Designing a nanobody against a Roseateles DUF2218 protein

The target is a DUF2218 domain-containing protein from Roseateles, possibly just one domain of it. Its site combines a helical stretch around His23 and Lys27, a helical surface from Asp65 to His77, and nearby strand and loop residues such as Phe41 and Asp42.

Target sequence: MFTAQSHISTERADAFLFKLCKHFGRKVPVQFDASQGEVQFDAGLCRMQSQDGRLLFTCSATDRDSALMLTRIIDGHMAMLMKQPDLSLDWQWGSTDSPAAAGAFVPR

Starting nanobody: EVQLVESGGGLVQAGGSLRLFCAASGFTSSNGISAWLRQAPGKRREWVALIPNKSDIYYADSVKDRFTISRDNAKNTVSLQMNSLKPEDTAIYFCARVDLYGRILWGQGTQVTVSS

Predicted starting complex, target first:
């Protein structure tokens, strides 16, 4: 399992979470609430969390190149939402040996 | 509706070159991510090269400096130039495009066989 994490600082974090999840949910499986979201892309999973003026992203996939694809999908959409075509998030790659908890997301 | 068709595969001797082409039809806007992947016998499909709408092109380490992905927006095509081919490059090569919702559209694949 390959994992990449990033975040963006914005006071519109909650609104961006909603816009991203509603947008993707038109065509791919998404579950979300006011502060968390989970998007099931063909290439893998992207989790989103809004907290304290930050929108956090965690992309995970079974191979590194699929996880890279996920990061590029997020980069492109954030560039559009922020109206900053040069925007590219700083992604940190996790340890590939770390077990990831696969807990079910249950929105309330 | 987008349709992807690969071409340019074939049999080539080790050390040789091939150029693969991927034509997209059904719409002219190509603002998404395009990629080449491959699947060797008995292995899972792997990403080979990825060209986003903006700047940074990414290659698998095994093909870096030997393969070049490029895009021709006027022809709505993506190509893969493969130089210094090795027998381990033998695979079915797939063109892929990521739509605005993160879904992957696949071509049918084209066989590349590299003999030693």
């Amino acid at each position: 399992m390959f994992t990449a994490q990033s975040h963006i600082s914005t006071e519109r974090a909650d609104a961006f979470l909603f816009k991203l999840c509603k947008h993707f949910g038109r065509k791919v499986p998404v579950q979300f609430d006011a502060s968390q979201g989970e998007v099931q892309f063909d290439a893998g999973l992207c989790r989103m969390q809004s907290q304290d003026g930050r929108l956090l992203f965690t992309c995970s996939a079974t191979d590194r190149d699929s996880a890279l694809m996920l990061t590029r999908i997020i980069d492109g959409h954030m560039a559009m939402l922020m109206k900053q075509p040069d925007l590219s998030l700083d992604w940190q790659w996790g340890s590939t040996d770390s077990p990831a908890a696969a807990g079910a997301f249950v929105p309330r | 509706e987008v349709q992807l068709v690969e071409s340019g595969g074939g049999l080539v001797q080790a050390g040789g070159s091939l150029r693969l082409f991927c034509a997209a039809s059904g719409f002219t806007s190509s603002n998404g991510i395009s990629a080449w992947l491959r699947q060797a016998p008995g292995k899972r499909r792997e990403w080979v090269a990825l060209i986003p709408n903006k700047s940074d092109i990414y290659y698998a380490d095994s093909v870096k400096d030997r393969f070049t992905i490029s895009r021709d927006n006027a022809k709505n095509t993506v190509s893969l130039q493969m130089n210094s081919l090795k027998p381990e490059d033998t695979a079915i090569y797939f063109c892929a495009r990521v739509d605005l919702y993160g879904r992957i559209l696949w071509g049918q694949g084209t066989q590349v066989t590299v003999s030693s």

Every structure and binding outcome here is computed, not measured. Numbering runs sequentially along each chain, without an antibody scheme. Replacements are always in the nanobody, and each mutant is compared with the parent, the best design so far.

Problem 1. Nanobody Tyr58 in CDR2 rests on target Leu68. In CDR3, Tyr101 lies against target His23, Arg26 and Lys27, and Arg103 against Lys27 and Val28. What do Y58L, Y101N and R103D do?

Solution. The mutant scores far below the parent and has no reliable pose. Losing two aromatic rings and a long side chain may remove too much packing surface.

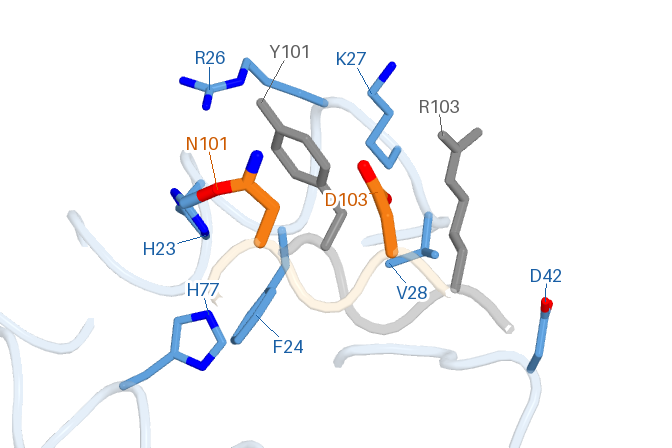
Y101N and R103D near target His23, Arg26, Lys27 and Val28, with old side chains gray, new ones orange and target residues blue. Here and below, any dashes link polar atoms that lie close in one sampled model; the description keeps to bonds found in a majority of the models.

Problem 2. Tyr58 touches target Leu68, the backbone of Leu100 hydrogen-bonds to target His23 and His77, and Ile104 meets target Asp42 through packing and a backbone hydrogen bond. How do Y58H, L100E and I104L fare?

Solution. They are predicted to strengthen binding, and this mutant becomes the parent. His58 still touches Leu68, and the backbone bonds persist. Leu104 packs against target Met69, a suitable hydrophobic partner, though no single replacement can be credited.

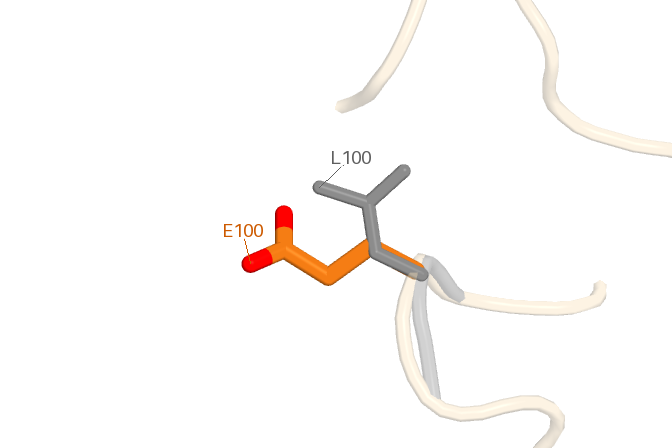
L100E, with no target residue close enough to be drawn.

Problem 3. Asn31 in CDR1 grazes target Met80, while Val98 in CDR3 sits on target Met69 and Ile73. What follows from N31G and V98T?

Solution. The mutant is far superior by the score and becomes the parent. Gly31 makes no lasting contact, Thr98 keeps valine's partners, and nanobody Lys54 leaves target Pro85. These contacts do not explain the gain. Glycine's flexibility or threonine's hydroxyl might favor a better loop shape.

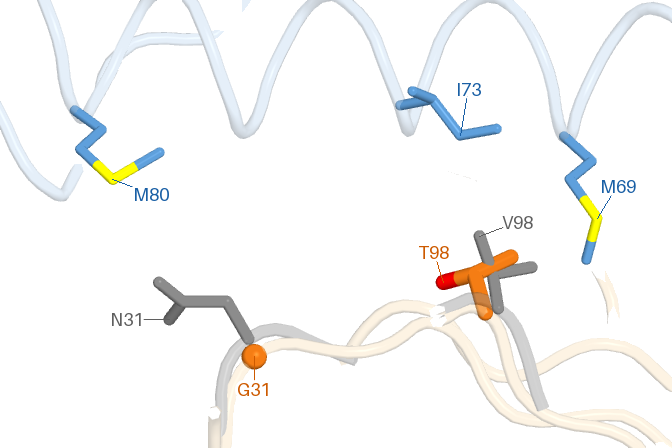
V98T and N31G with target Met69, Ile73 and Met80.

Problem 4. His58 contacts target Leu68, and Thr98 contacts target Met69 and Ile73. What happens when H58Y and T98V restore the starting residues?

Solution. The pair is expected to reduce affinity sharply. Both positions keep their partners, but framework Trp47 loses a hydrogen bond to target Asp63, perhaps through a small shift in fit. At least one of His58 and Thr98 appears to matter.

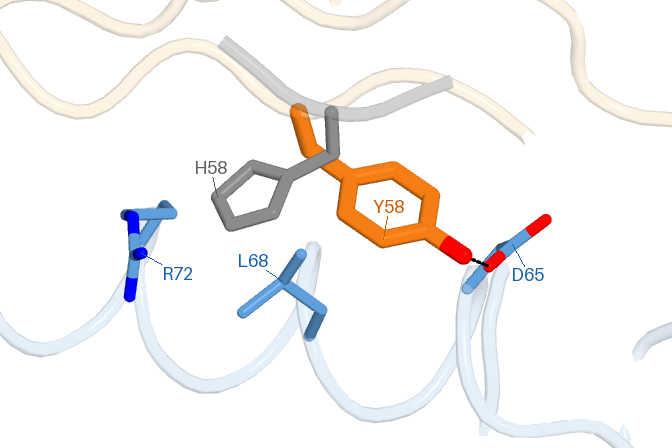
H58Y beside target Asp65, Leu68 and Arg72.

Problem 5. Tyr59 has no stable target contact, and Gly102 brushes target Phe41 and Ile73. Leu104 packs on target Asp42 and Met69, with a backbone bond to Asp42. What is the effect of Y59T, G102R and L104V?

Solution. The mutant scores far below the parent, with no dependable pose. Arginine may not fit where glycine approaches the target, and valine may be too short to reach Met69.

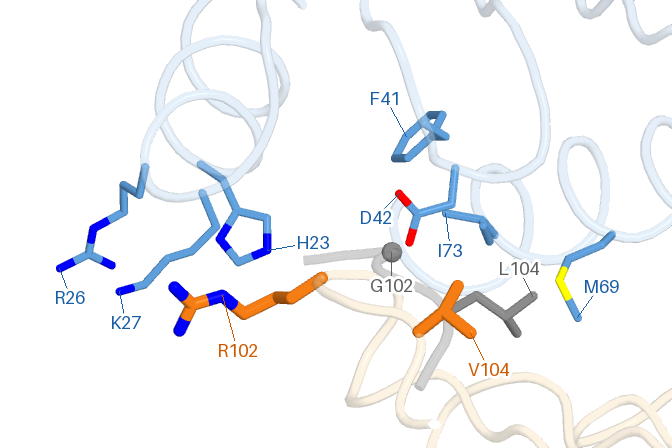
L104V and G102R, laid onto the parent's pose, near target Phe41, Asp42, Met69 and Ile73.

Problem 6. Glu100 bonds through its backbone to target His23 and His77, and Arg103 lies along target Lys27 and Val28. How do E100Q and R103N compare?

Solution. They are predicted to weaken binding greatly. Gln100 keeps the backbone bonds, but Asn103 only skims Lys27, Val28 and Asp42. Arginine's long chain probably supplies packing that asparagine cannot, although losing the charge at 100 may also count.

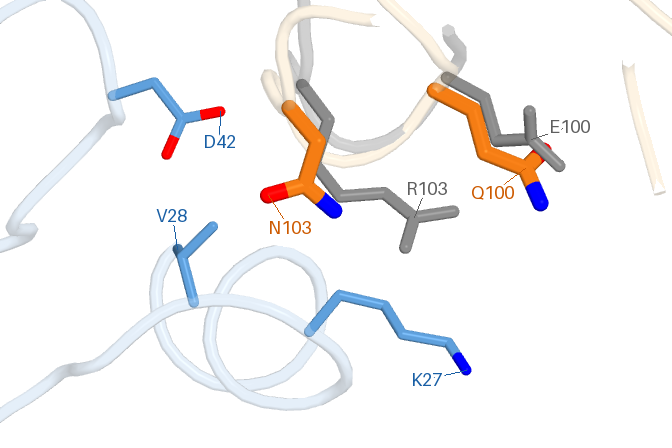
E100Q and R103N with target Lys27, Val28 and Asp42.

Problem 7. Ile33 in CDR1 touches target Met69, Arg72 and Ile73, Leu50 in CDR2 touches target Leu68, and Leu104 touches target Asp42 and Met69. What do I33F, L50R and L104I bring?

Solution. The mutant is far inferior by the score. Arg50 gains a salt bridge to target Asp65, and Ile104 adds target Ala43. However, Phe33 misses Ile73, His58 leaves Leu68, and Trp47 loses its hydrogen bonds to target Asp63 and Ser66. The bulkier residues may unseat the nanobody, costing more than the salt bridge returns.

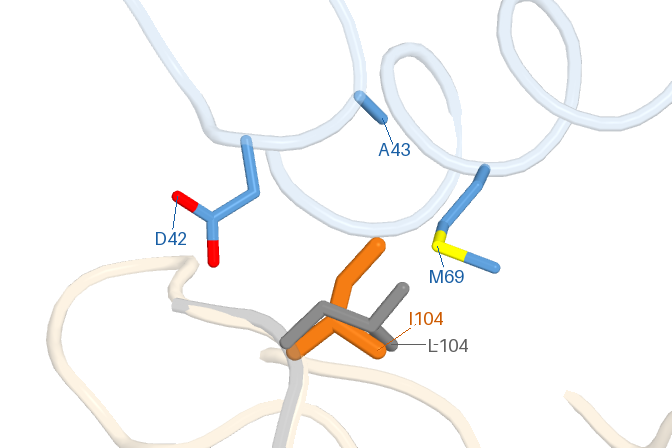
L104I among target Asp42, Ala43 and Met69.

Problem 8. Ile33 meets target Met69, Arg72 and Ile73, His58 meets target Leu68, and Tyr101 meets target His23, Arg26 and Lys27. How does a mutant with I33W, H58V and Y101I do?

Solution. It scores far below the parent, and its placement is uncertain. Tryptophan may crowd the helix, while valine and isoleucine lack the flat faces of the rings they replace.

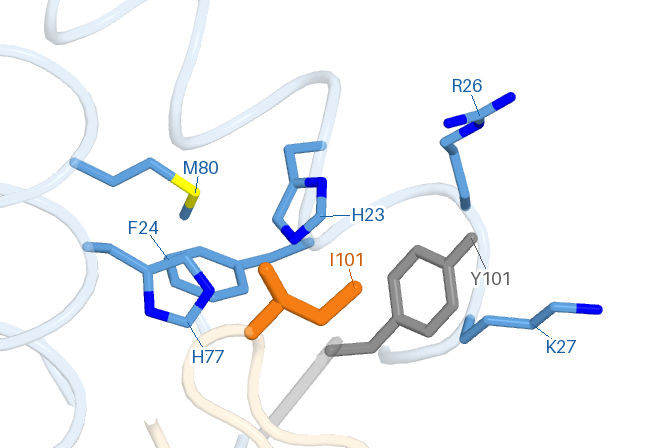
Y101I, laid onto the parent's pose, near target His23, Phe24, Arg26 and Lys27.

Problem 9. Tyr101 packs against target His23, Arg26 and Lys27, and Leu104 against target Asp42 and Met69. What comes of Y101L and L104I?

Solution. A large drop in affinity is expected, and no convincing pose emerges. Both side chains are hydrophobic, but leucine cannot offer the aromatic face that suits arginine and lysine. Isoleucine's different branching may contribute too.

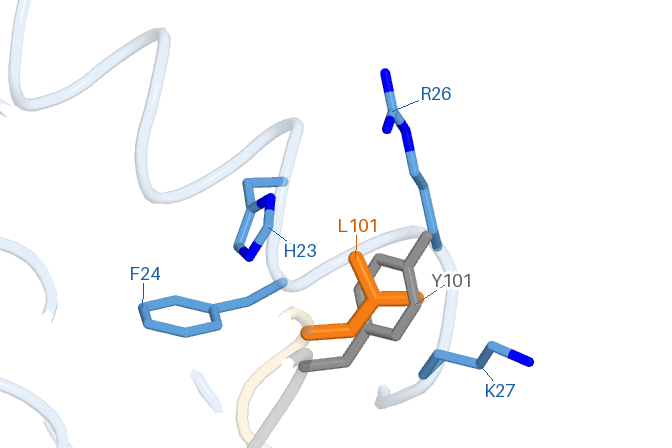
Y101L with target His23, Phe24, Arg26 and Lys27.

Problem 10. Asp56 in CDR2 forms a salt bridge with target Arg72. Tyr101 and Arg103 together cover target His23, Arg26, Lys27 and Val28. What do D56Y, Y101F and R103E do?

Solution. They are predicted to weaken binding severely, leaving no trustworthy pose. Tyrosine cannot form the salt bridge, and Glu103, though opposite in charge to Lys27, may be repelled by nearby target Asp42.

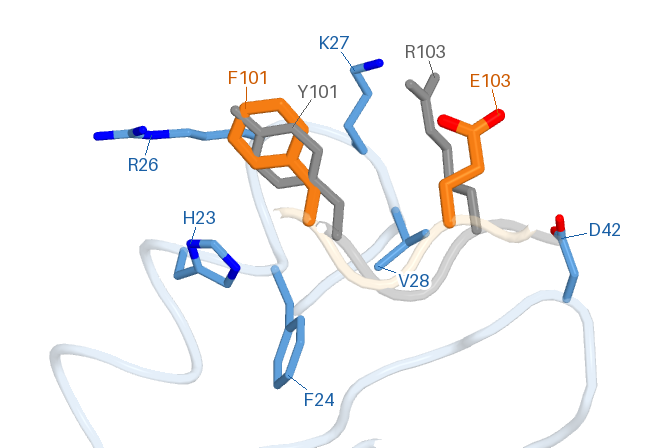
Y101F and R103E near target His23, Arg26, Lys27, Val28 and Asp42.

Problem 11. In CDR2, Leu50 rests on target Leu68 and Pro52 on target Arg72. How do L50Y and P52L fare?

Solution. The mutant is far inferior by the score and finds no settled position. Both side chains grow, possibly crowding the helix, and removing proline may loosen the loop.

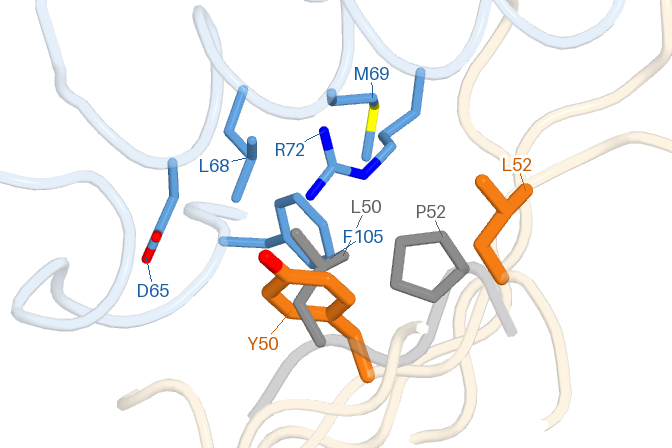
L50Y and P52L near target Asp65, Leu68, Met69 and Arg72.

Problem 12. Tyr59 makes no lasting target contact, Glu100 bonds through its backbone to target His23 and His77, and Tyr101 touches target His23, Arg26 and Lys27. What follows from Y59E, E100Q and Y101F?

Solution. The mutant scores far below the parent. Glu59 stays clear of the target, and Gln100 and Phe101 keep the same partners, so the contacts offer no explanation. The charge at 100, the hydroxyl at 101 or structural support from Tyr59 could be involved.

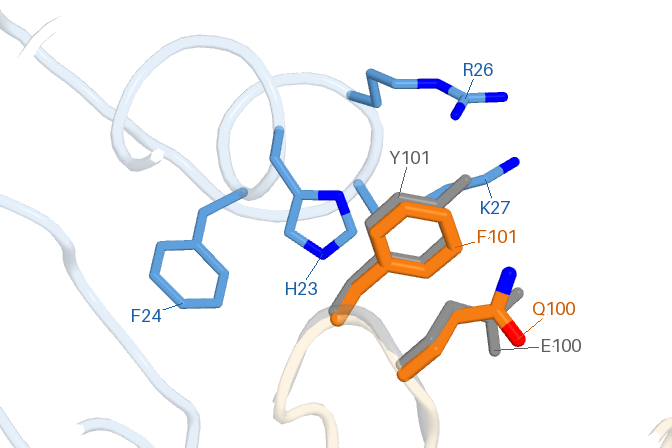
Y101F and E100Q with target His23, Phe24, Arg26 and Lys27.

Problem 13. Glu100 and Tyr101 both contact target His23, with Glu100 also reaching His77 and Tyr101 reaching Arg26 and Lys27. What is the effect of E100R and Y101N?

Solution. They are expected to reduce affinity greatly, and the pose becomes unreliable. A plausible reason is that they remove a ring and add positive charge near an already basic patch.

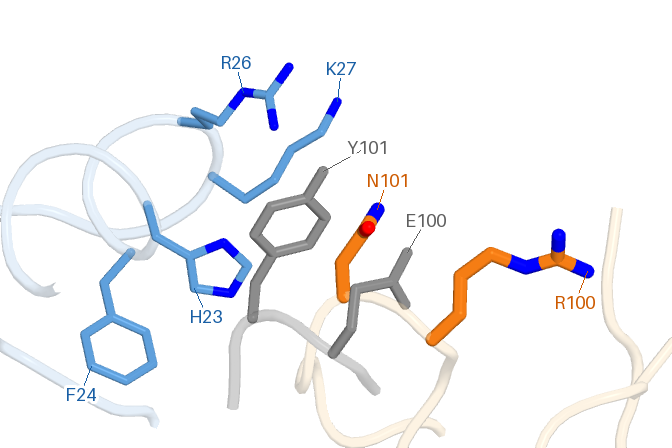
Y101N and E100R, laid onto the parent's pose, near target His23, Phe24, Arg26 and Lys27.

Problem 14. Asp56 pairs with target Arg72, Arg103 lies on target Lys27 and Val28, and Leu104 lies on target Asp42 and Met69. How do D56E, R103K and L104R compare?

Solution. Binding is predicted to weaken sharply, with no credible pose. The first two replacements keep their charge but alter reach and shape. The third puts a charge beside Met69, which may outweigh any attraction to Asp42.

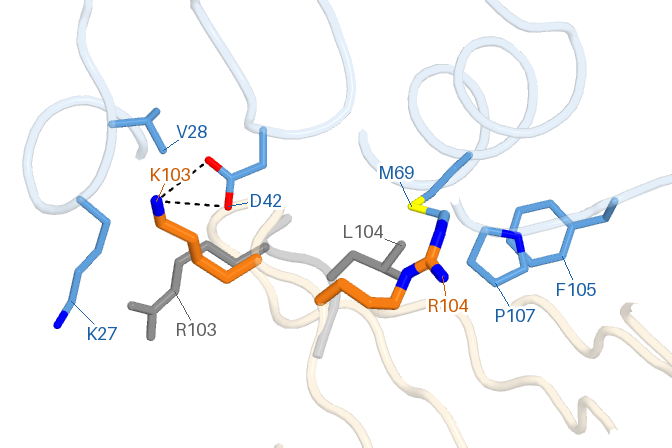
L104R and R103K near target Lys27, Val28, Asp42 and Met69.

Problem 15. Asp56 bridges to target Arg72, Thr98 touches target Met69 and Ile73, and Arg103 touches target Lys27 and Val28. What comes of D56S, T98V and R103G?

Solution. The mutant is far inferior by the score and cannot be placed with confidence. Serine gives up the salt bridge and glycine the side-chain packing, so Val98 cannot be singled out.

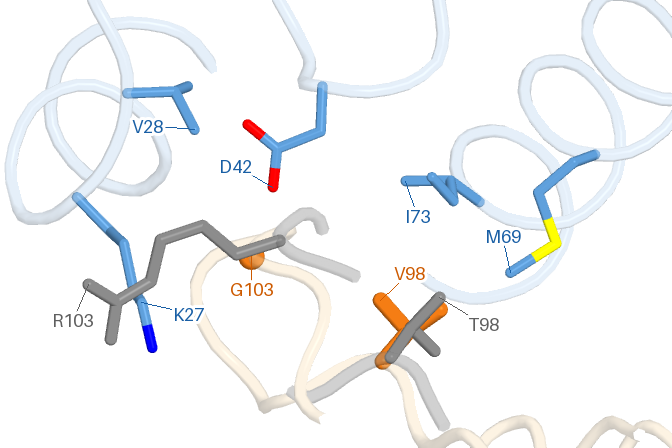
T98V and R103G with target Lys27, Val28, Asp42, Met69 and Ile73.

Problem 16. Tyr59 has no steady partner on the target, whereas Tyr101 packs against target His23, Arg26 and Lys27. What do Y59F and Y101I do?

Solution. The mutant scores far below the parent, again without a firm pose. Since Y59F removes only a hydroxyl from a residue lacking steady target contact, losing Tyr101 is the likelier cause.

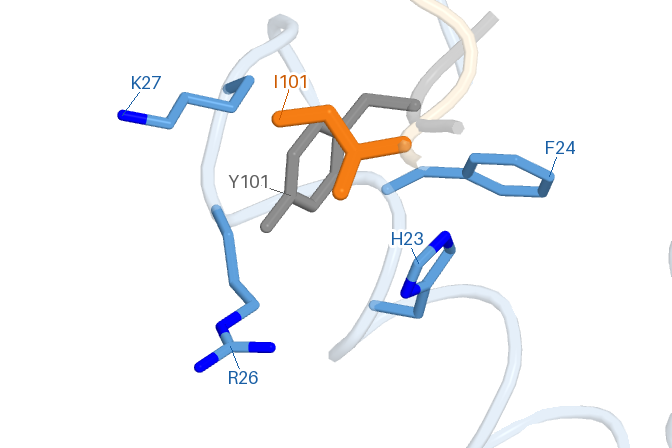
Y101I, laid onto the parent's pose, beside target His23, Phe24, Arg26 and Lys27.

The best design is the mutant from Problem 3, carrying N31G, Y58H, V98T, L100E and I104L. It scores far above the start, and its interface is modelled with confidence.

Final nanobody: EVQLVESGGGLVQAGGSLRLFCAASGFTSSGGISAWLRQAPGKRREWVALIPNKSDIHYADSVKDRFTISRDNAKNTVSLQMNSLKPEDTAIYFCARTDEYGRLLWGQGTQVTVSS

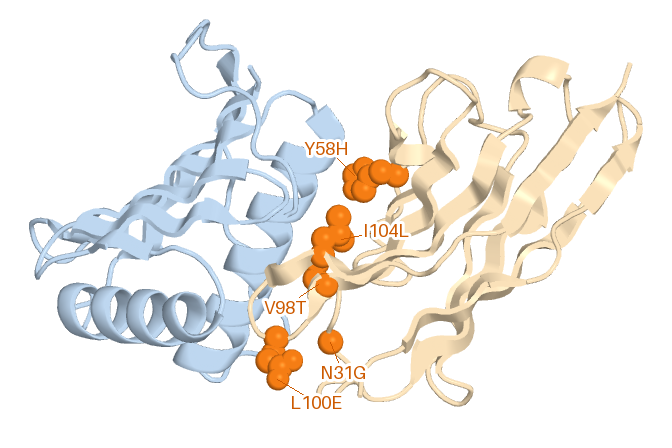
The whole final complex, with the target pale blue, the nanobody pale orange and side chains that differ from the start as orange spheres.

On the target's Leu68, Met69, Arg72 and Ile73 surface, the predictions favor modestly sized nanobody side chains: Ile33, Leu50, Pro52, His58 and Thr98, with Asp56 forming a salt bridge to Arg72. Framework Trp47 hydrogen-bonds to target Asp63 and Ser66, and Trp106 rests on target Pro107. Gly31 belongs to the favored combination despite making no steady contact.

In CDR3, they favor acidic Glu100, its backbone bonded to target His23 and His77, and aromatic Tyr101 against His23, Arg26 and Lys27. Long Arg103 covers target Lys27 and Val28, while hydrophobic Leu104 touches Met69 and bonds through its backbone to Asp42.

The predictions argue against added bulk at 33, 50, 52 and 102, against replacing Asp56, Tyr101 or Arg103 even with similar residues, and against trading a close fit for one new salt bridge. Because every mutant combines replacements, these preferences are inferences from groups of changes.